Q: The target is a DUF4760 domain-containing protein from Nocardioides: METFTSIASFVFASAALTLSPVTYRQRSEQDRRDLFLTMHERLIASDVQRGRRLLHEVGSEHEAALLRTNDPERYQEVNRAIAMLDVFAMYIQRGYINRETALEEWGHAFARAYEKATFVIDDRAANQTWVPWPHLRAFGPEAVRWHEAQLRS

The starting design is a 71-residue minibinder: STRAILAAAAAANPGDTDGIKRSLEAELERRLEELPSSSSDDDDDDDDEEILILLFSLFFIDDLVYDYLNS

In silico complex, binder last:
């Protein structure tokens, strides 16, 4: 059973990924390597990857609500994958990853995931007093515009 | 560049997502092993960016393979 270890690792990695840019750049090289290894472990973890796959199957806010009601563990996995998209958007906005490079490398994948994520964002917003994933919400529309522009050219 | 690494991995492993993933993970390991020896250089930001690109490429690996095959 890896539930305890998985939850602790996810919380720790999420906290590490949301630390300030100053902390990120000033860490020792050993600490930087450990951070990158932790990120790798979280990004390829089966719960996160299952969440990413399940996100693509969400076709509406209603379907997001049904997933939340009928299979809350899978809904949490979808939320974890969206949290990774939010971290990704944060890194672009903070300049850790060049914006043009990010769009060229992942723009289509990101845009497709973001379009599905809006259903989960709307479901979350309907059931709590705040709207989650601010960096994703700020960058996501730009990725979609880029994606659509590439398809027209 | 990291785009070239992704393209080479995809070309060497056509239709084989696990093979592409293993190639990217091997490259990540190599770059992480070199991190302490290259620290304090003005190029550290470029090294970190390449590592971040590889990490998020692994997150998106299924999508990237799909896009490569349909390009």
């Amino acid at each position: 059973m890896e539930t305890f270890t998985s939850i602790a690792s996810f919380v720790f990695a999420s906290a590490a990924l949301t630390l300030s840019p100053v902390t990120y750049r000033q860490r020792s090289e050993q600490d930087r390597r450990d951070l990158f290894l932790t990120m790798h472990e979280r990004l390829i973890a089966s719960d996160v990857q299952r969440g990413r796959r399940l996100l693509h199957e969400v076709g509406s806010e209603h379907e997001a609500a049904l997933l939340r009601t009928n299979d809350p563990e899978r809904y949490q996995e979808v939320n974890r994958a969206i949290a990774m998209l939010d971290v990704f958007a944060m890194y672009i906005q903070r300049g850790y990853i060049n914006r043009e490079t990010a769009l060229e490398e992942w723009g289509h994948a990101f845009a497709r995931a973001y379009e599905k994520a809006t259903f989960v964002i709307d479901d979350r917003a309907a059931n709590q007093t705040w709207v989650p994933w601010p960096h994703l919400r700020a960058f996501g529309p730009e990725a979609v515009r880029w994606h659509e522009a590439q398809l027209r050219s | 560049s990291t785009r070239a690494i992704l393209a080479a991995a995809a070309a060497a492993n056509p239709g084989d997502t696990d093979g592409i993933k293993r190639s990217l993970e091997a490259e990540l390991e190599r770059r992480l092993e070199e991190l302490p020896s290259s620290s304090s250089d003005d190029d550290d930001d470029d090294d970190d960016e390449e590592i971040l690109i590889l990490l998020f490429s692994l997150f998106f690996i299924d999508d990237l393979v799909y896009d490569y095959l349909n390009s």

How does it sit?

A: All structures and binding changes here are computed predictions, not observations. The binder's third helix lays Leu52, Leu55, Phe56, Phe59 and Phe60 along a hydrophobic surface that includes target Phe36, Leu43, Leu85, Phe88 and Trp106. Flanking aspartates pair with target arginines, and the second helix rests near target His40. Each mutant is compared with its parent, the best design so far.

Q: What do Asp45 to Ser and Phe56 to Tyr do in the binder?

A: Asp45 pairs with target Arg25, while Phe56 sits among target Met39, Phe88, Tyr91 and Trp106. The mutant is predicted to be neutral, so the parent stays. The salt bridge goes, but Tyr56 hydrogen-bonds to the target's Met84 backbone, perhaps compensating.

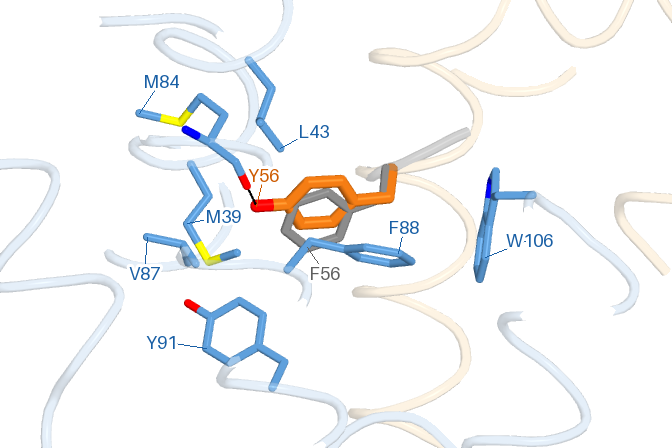
Phe56 to Tyr, with the old side chain gray, the new one orange, and target residues including Met84, Phe88 and Trp106 blue. Here and below, any dashes link polar atoms that lie close in one sampled model; only those that persist from model to model count as bonds in the text.

Q: And Glu49 to Pro with Asp67 to Ser?

A: Glu49 touches target Ile97 and the Asn98 backbone; Asp67 pairs with target Arg112. These swaps are predicted to destabilize the complex greatly. All those contacts disappear, and proline may also distort the third helix.

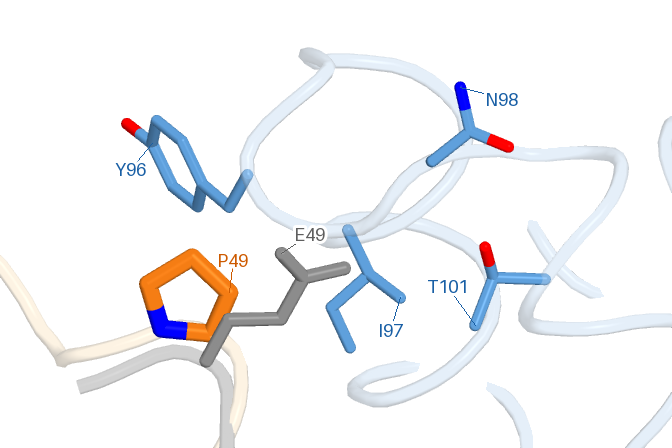
Glu49 to Pro beside target Tyr96, Ile97 and Asn98.

Q: What about Leu32 to Asp and Phe60 to Arg?

A: Leu32 lies against target Phe36 and Leu37, and Phe60 against target Leu85, Trp106 and Phe110. The pair is predicted to be strongly deleterious. No reliable binding arrangement emerges, plausibly because both swaps put charges on oily surfaces.

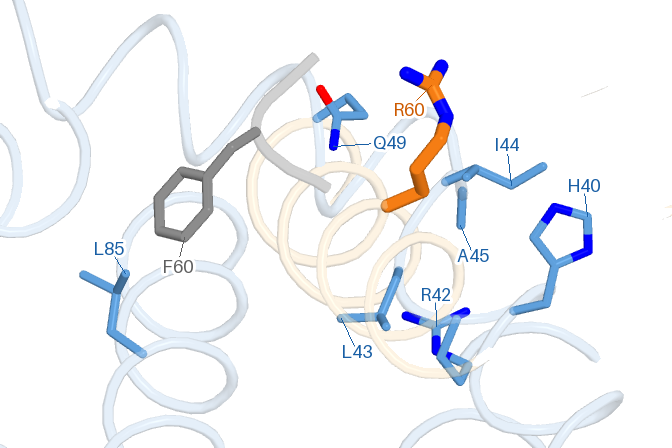
Phe60 to Arg, overlaid on the parent's pose, with target His40, Leu43 and Leu85.

Q: Glu25 to Tyr, Ser40 to Met and Leu52 to Asp?

A: Glu25 touches target His40, loop residue Ser40 has no steady partner, and Leu52 nestles among target Phe36, Met39 and Tyr96. This combination is predicted to be deleterious. Asp52 loses those neighbors, suggesting that a short, charged side chain suits the patch poorly, though the other swaps may contribute.

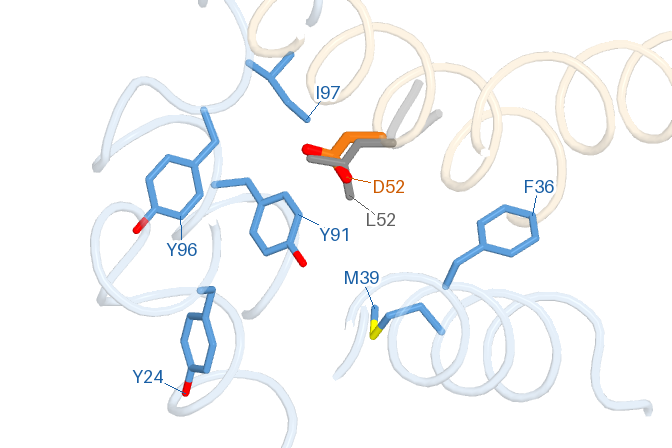
Leu52 to Asp among target Phe36, Met39, Tyr91 and Ile97.

Q: How about Pro36 to Asn, Ser40 to Arg and Phe59 to Ile?

A: Pro36 and Ser40 hardly engage the target, whereas Phe59 reaches its Leu43, Val48, Arg52, Met84 and Leu85. A large destabilization is predicted. Of those partners, Ile59 keeps only Leu43, so the pocket is probably underfilled.

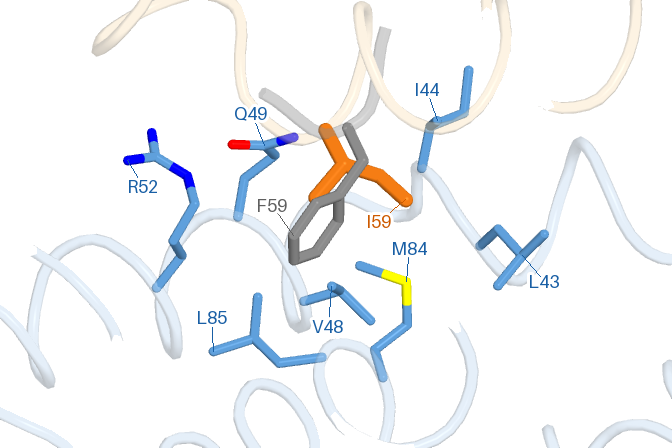
Phe59 to Ile near target Leu43, Val48 and Met84.

Q: Phe60 to Ile with Asp63 to Phe?

A: Phe60 rests against target Trp106 and Phe110; Asp63 bridges target Arg52 and Arg112. Together the swaps are predicted to be severely deleterious. The binder's placement becomes uncertain, perhaps because an aromatic anchor and a complementary charge go at once.

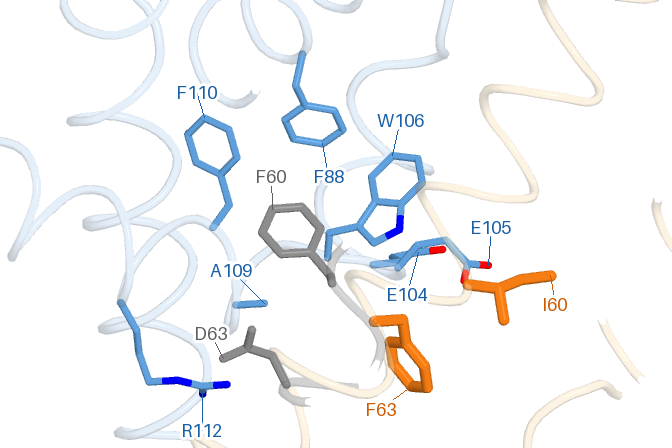
Phe60 to Ile and Asp63 to Phe, overlaid on the parent's pose, with target Trp106, Phe110 and Arg112.

Q: Suppose Phe59 to Ile comes with Ile53 to Met?

A: Ile53 leans on target Trp106, with Phe59 in its pocket. The pair is predicted to destabilize the complex. Met53 adds target Thr101 and Glu105, but Ile59 misses target Val48 and Arg52, which may outweigh that gain.

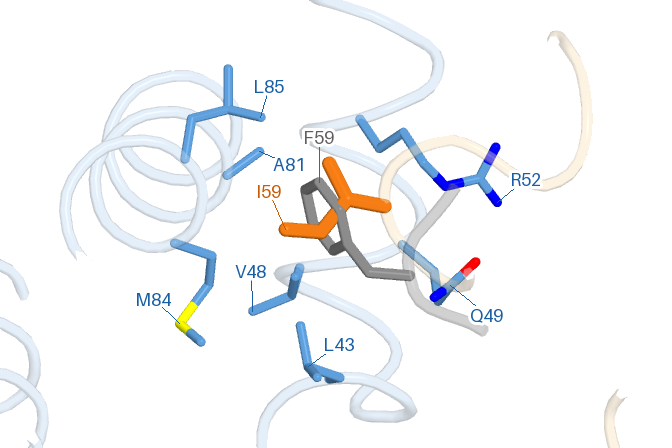
Phe59 to Ile among target Leu43, Met84 and Leu85.

Q: And Phe59 to Ile with Glu25 to Arg?

A: Phe59 fills the same pocket, and Glu25 meets target His40. This mutant is predicted to destabilize the complex greatly. Arg25 finds no lasting partner and Ile59 touches only target Leu43, again suggesting that isoleucine cannot replace the ring.

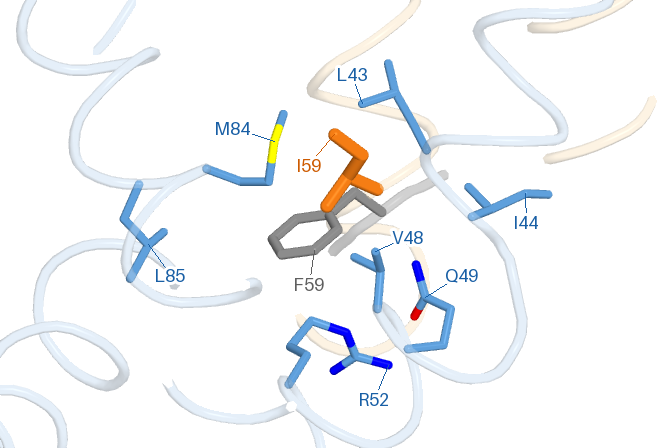
Phe59 to Ile beside target Leu43, Gln49 and Arg52.

Q: What about Thr2 to Ile and Phe56 to Ile?

A: Thr2, in the first helix, grazes target Glu105; Phe56 contacts target Met39, Phe88, Tyr91 and Trp106, among others. The mutant is predicted to be beneficial and becomes the parent. Ile2 settles against target Glu105, while Ile56 keeps just target Phe88 and Trp106. These contacts do not clearly explain the gain.

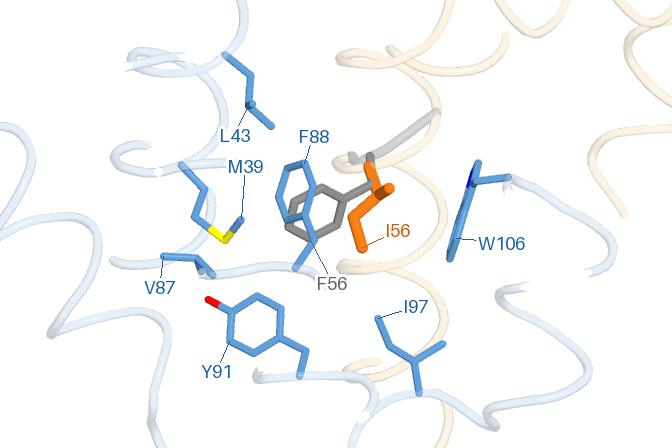
Phe56 to Ile among target Phe88, Tyr91 and Trp106.

Q: Glu33 to Gln and Ile56 to Lys?

A: Glu33 has no regular partner, and Ile56 touches target Phe88 and Trp106. A strongly deleterious effect is predicted. No dependable pose remains, probably because lysine brings a charge into that aromatic patch.

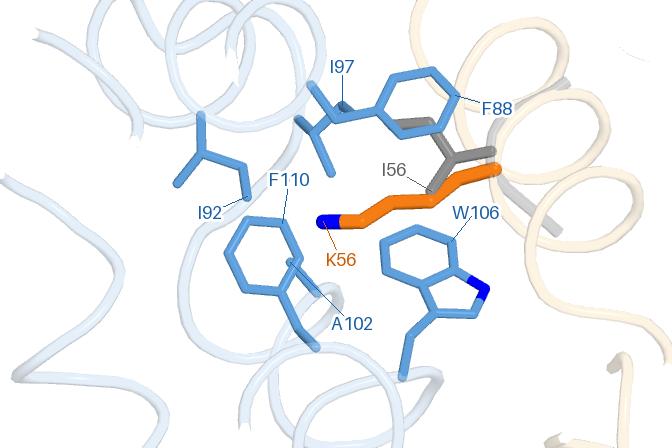
Ile56 to Lys near target Phe88, Ile97 and Trp106.

Q: How do Asp48 to Pro and Phe60 to Met fare?

A: In this parent, Asp48 hydrogen-bonds to target Tyr24, and Phe60 touches target Leu85, Trp106, Ala109 and Phe110. The swaps are predicted to destabilize the complex severely. Met60 keeps those neighbors but may fit them less snugly; Pro48 loses the hydrogen bond and may strain the helix.

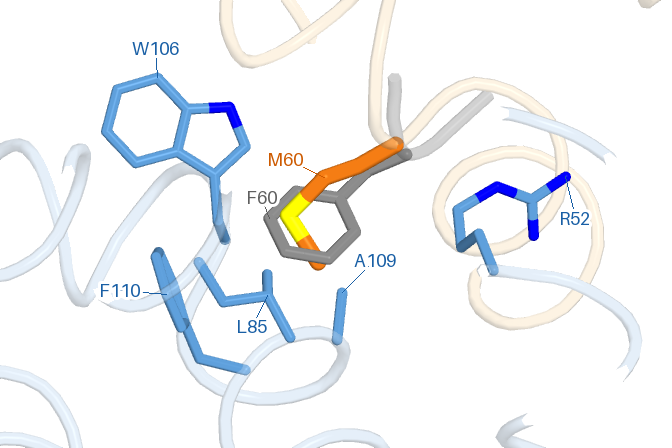
Phe60 to Met among target Leu85, Trp106 and Phe110.

Q: Pro36 to Leu, Asp42 to Leu and Asp48 to Met?

A: Pro36 now touches target Arg33, loop residue Asp42 lacks a steady partner, and Asp48 meets target Tyr24. The trio is predicted to stabilize the complex and is carried forward. Leu36 reaches target Phe36 and Leu37, Leu42 lies along target Arg32 and Arg33, and Met48 contacts target Leu19, Tyr24 and Tyr96. Broader hydrophobic coverage likely helps, though no single swap can be credited.

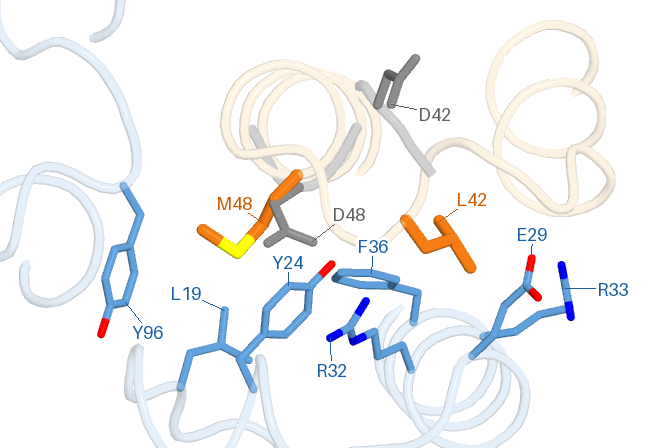
Asp48 to Met and Asp42 to Leu near target Leu19, Tyr24, Arg32 and Tyr96.

Q: What of Leu36 to Ile, Leu55 to Ile and Asp67 to Trp?

A: Leu36 touches target Phe36 and Leu37, Leu55 spans target Met39, His40 and Leu43, and Asp67 pairs with target Arg112. This set is predicted to be deleterious. Ile36 keeps its neighbors, but Ile55 retains only target Met39 and Trp67 forfeits the salt bridge; either loss could matter.

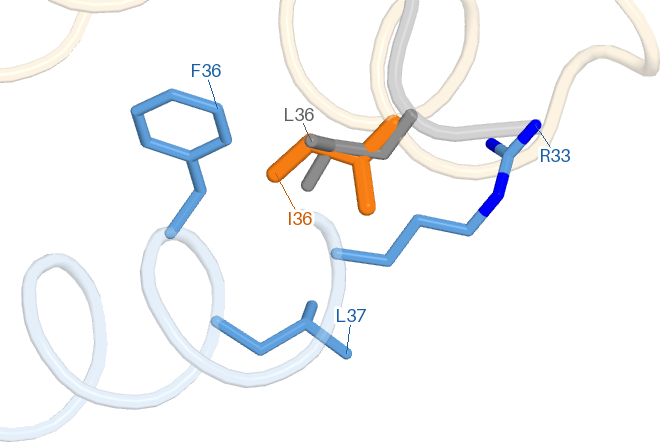
Leu36 to Ile beside target Arg33, Phe36 and Leu37.

Q: Ile53 to Trp with Phe60 to Ile?

A: Both old residues touch target Trp106, and Phe60 also reaches target Leu85, Ala109 and Phe110. The complex is predicted to be greatly destabilized. Both new residues contact only Trp106, suggesting that isoleucine leaves the ring's space partly empty.

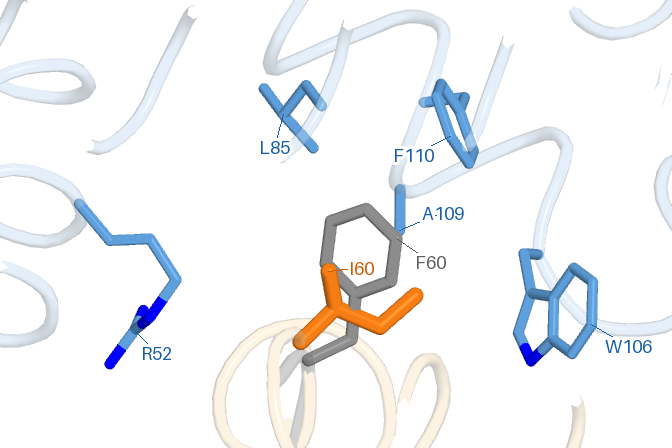
Phe60 to Ile near target Leu85, Trp106 and Phe110.

Q: And Glu29 to Asp with Asp43 to Glu?

A: Glu29 hydrogen-bonds to target His40, while loop residue Asp43 brushes target Tyr24 and Arg32. The predicted effect is neutral, leaving the parent in place. Asp29 keeps the bond and Glu43 stays peripheral, consistent with such conservative swaps.

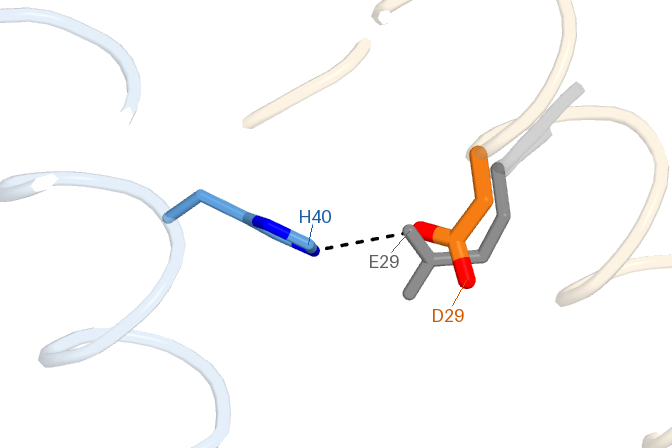
Glu29 to Asp beside target His40.

Q: Leu55 to Pro and Phe59 to Val?

A: Leu55 covers target Met39, His40 and Leu43, and Phe59 reaches target Val48, Met84 and Leu85. These swaps are predicted to be highly deleterious. Of those partners, only Leu43 remains. Proline probably disrupts the helix, and valine seems too small for the pocket.

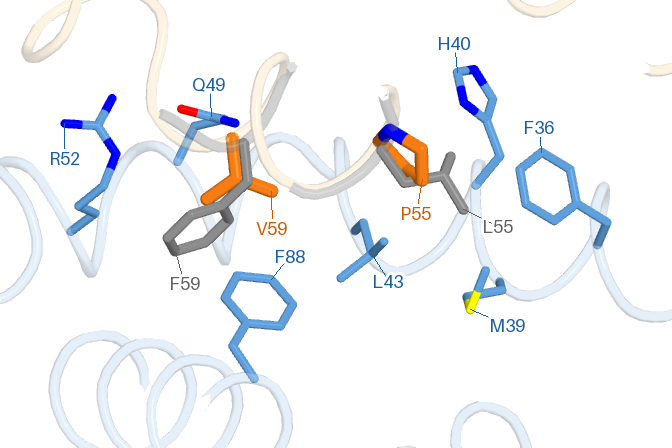
Phe59 to Val and Leu55 to Pro near target Met39, Leu43 and Phe88.

Q: What happens with Leu42 to Tyr and Ser57 to Leu?

A: Leu42 rests on target Arg32 and Arg33; Ser57 hydrogen-bonds to target Trp106. The mutant is predicted to be neutral and is not kept. Tyr42 disengages, while Leu57 lies against target Glu105 and Trp106, possibly offsetting the losses.

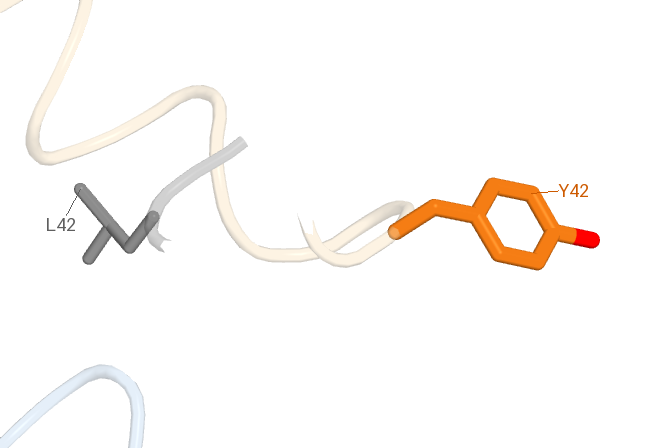
Leu42 to Tyr, with the parent overlaid on the mutant's pose and no target residue near enough to draw.

Q: Arg3 to Gln and Asp63 to Phe?

A: Arg3 bonds to the target's Glu104 backbone, and Asp63 pairs with target Arg52 and Arg112. The pair is predicted to destabilize the complex. Gln3 bonds to target Glu105 instead. Phe63 touches target His56, Ala109, Arg112 and Ala113, which apparently cannot repay the lost salt bridges.

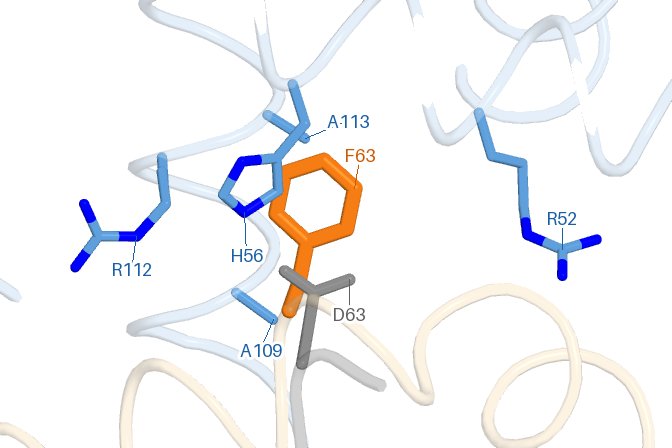
Asp63 to Phe among target Arg52, His56 and Arg112.

Q: Which design is best overall?

A: It carries Thr2 to Ile, Pro36 to Leu, Asp42 to Leu, Asp48 to Met and Phe56 to Ile. Together these are predicted to stabilize the complex greatly over the start, with a confidently modelled interface.

Its sequence is: SIRAILAAAAAANPGDTDGIKRSLEAELERRLEELLSSSSDLDDDDDMEEILILLISLFFIDDLVYDYLNS

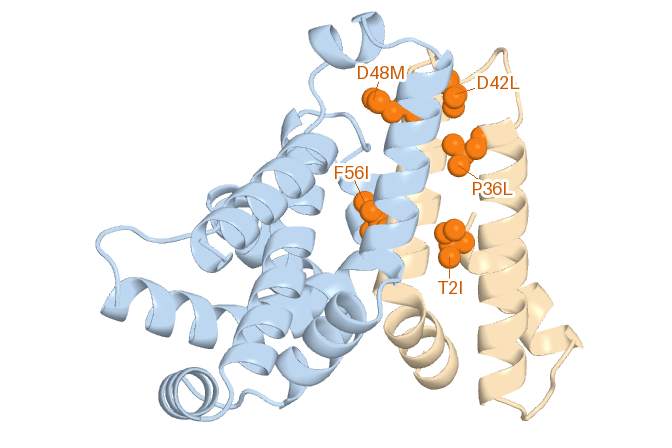
The final complex, with the target pale blue, the binder pale orange and the changed side chains as orange spheres.

Q: What does this target want from a binder?

A: The predictions favor a helix with phenylalanines at binder positions 59 and 60, leucines at 52 and 55, and an uncharged, largely hydrophobic residue at 56, where isoleucine suffices. They favor aspartates at 63 and 67 facing the target's arginines and, as a group, hydrophobic side chains at 36, 42 and 48. Although every mutant combines swaps, the predictions argue against shrinking either phenylalanine, putting charges on the oily face, or placing proline in the third helix.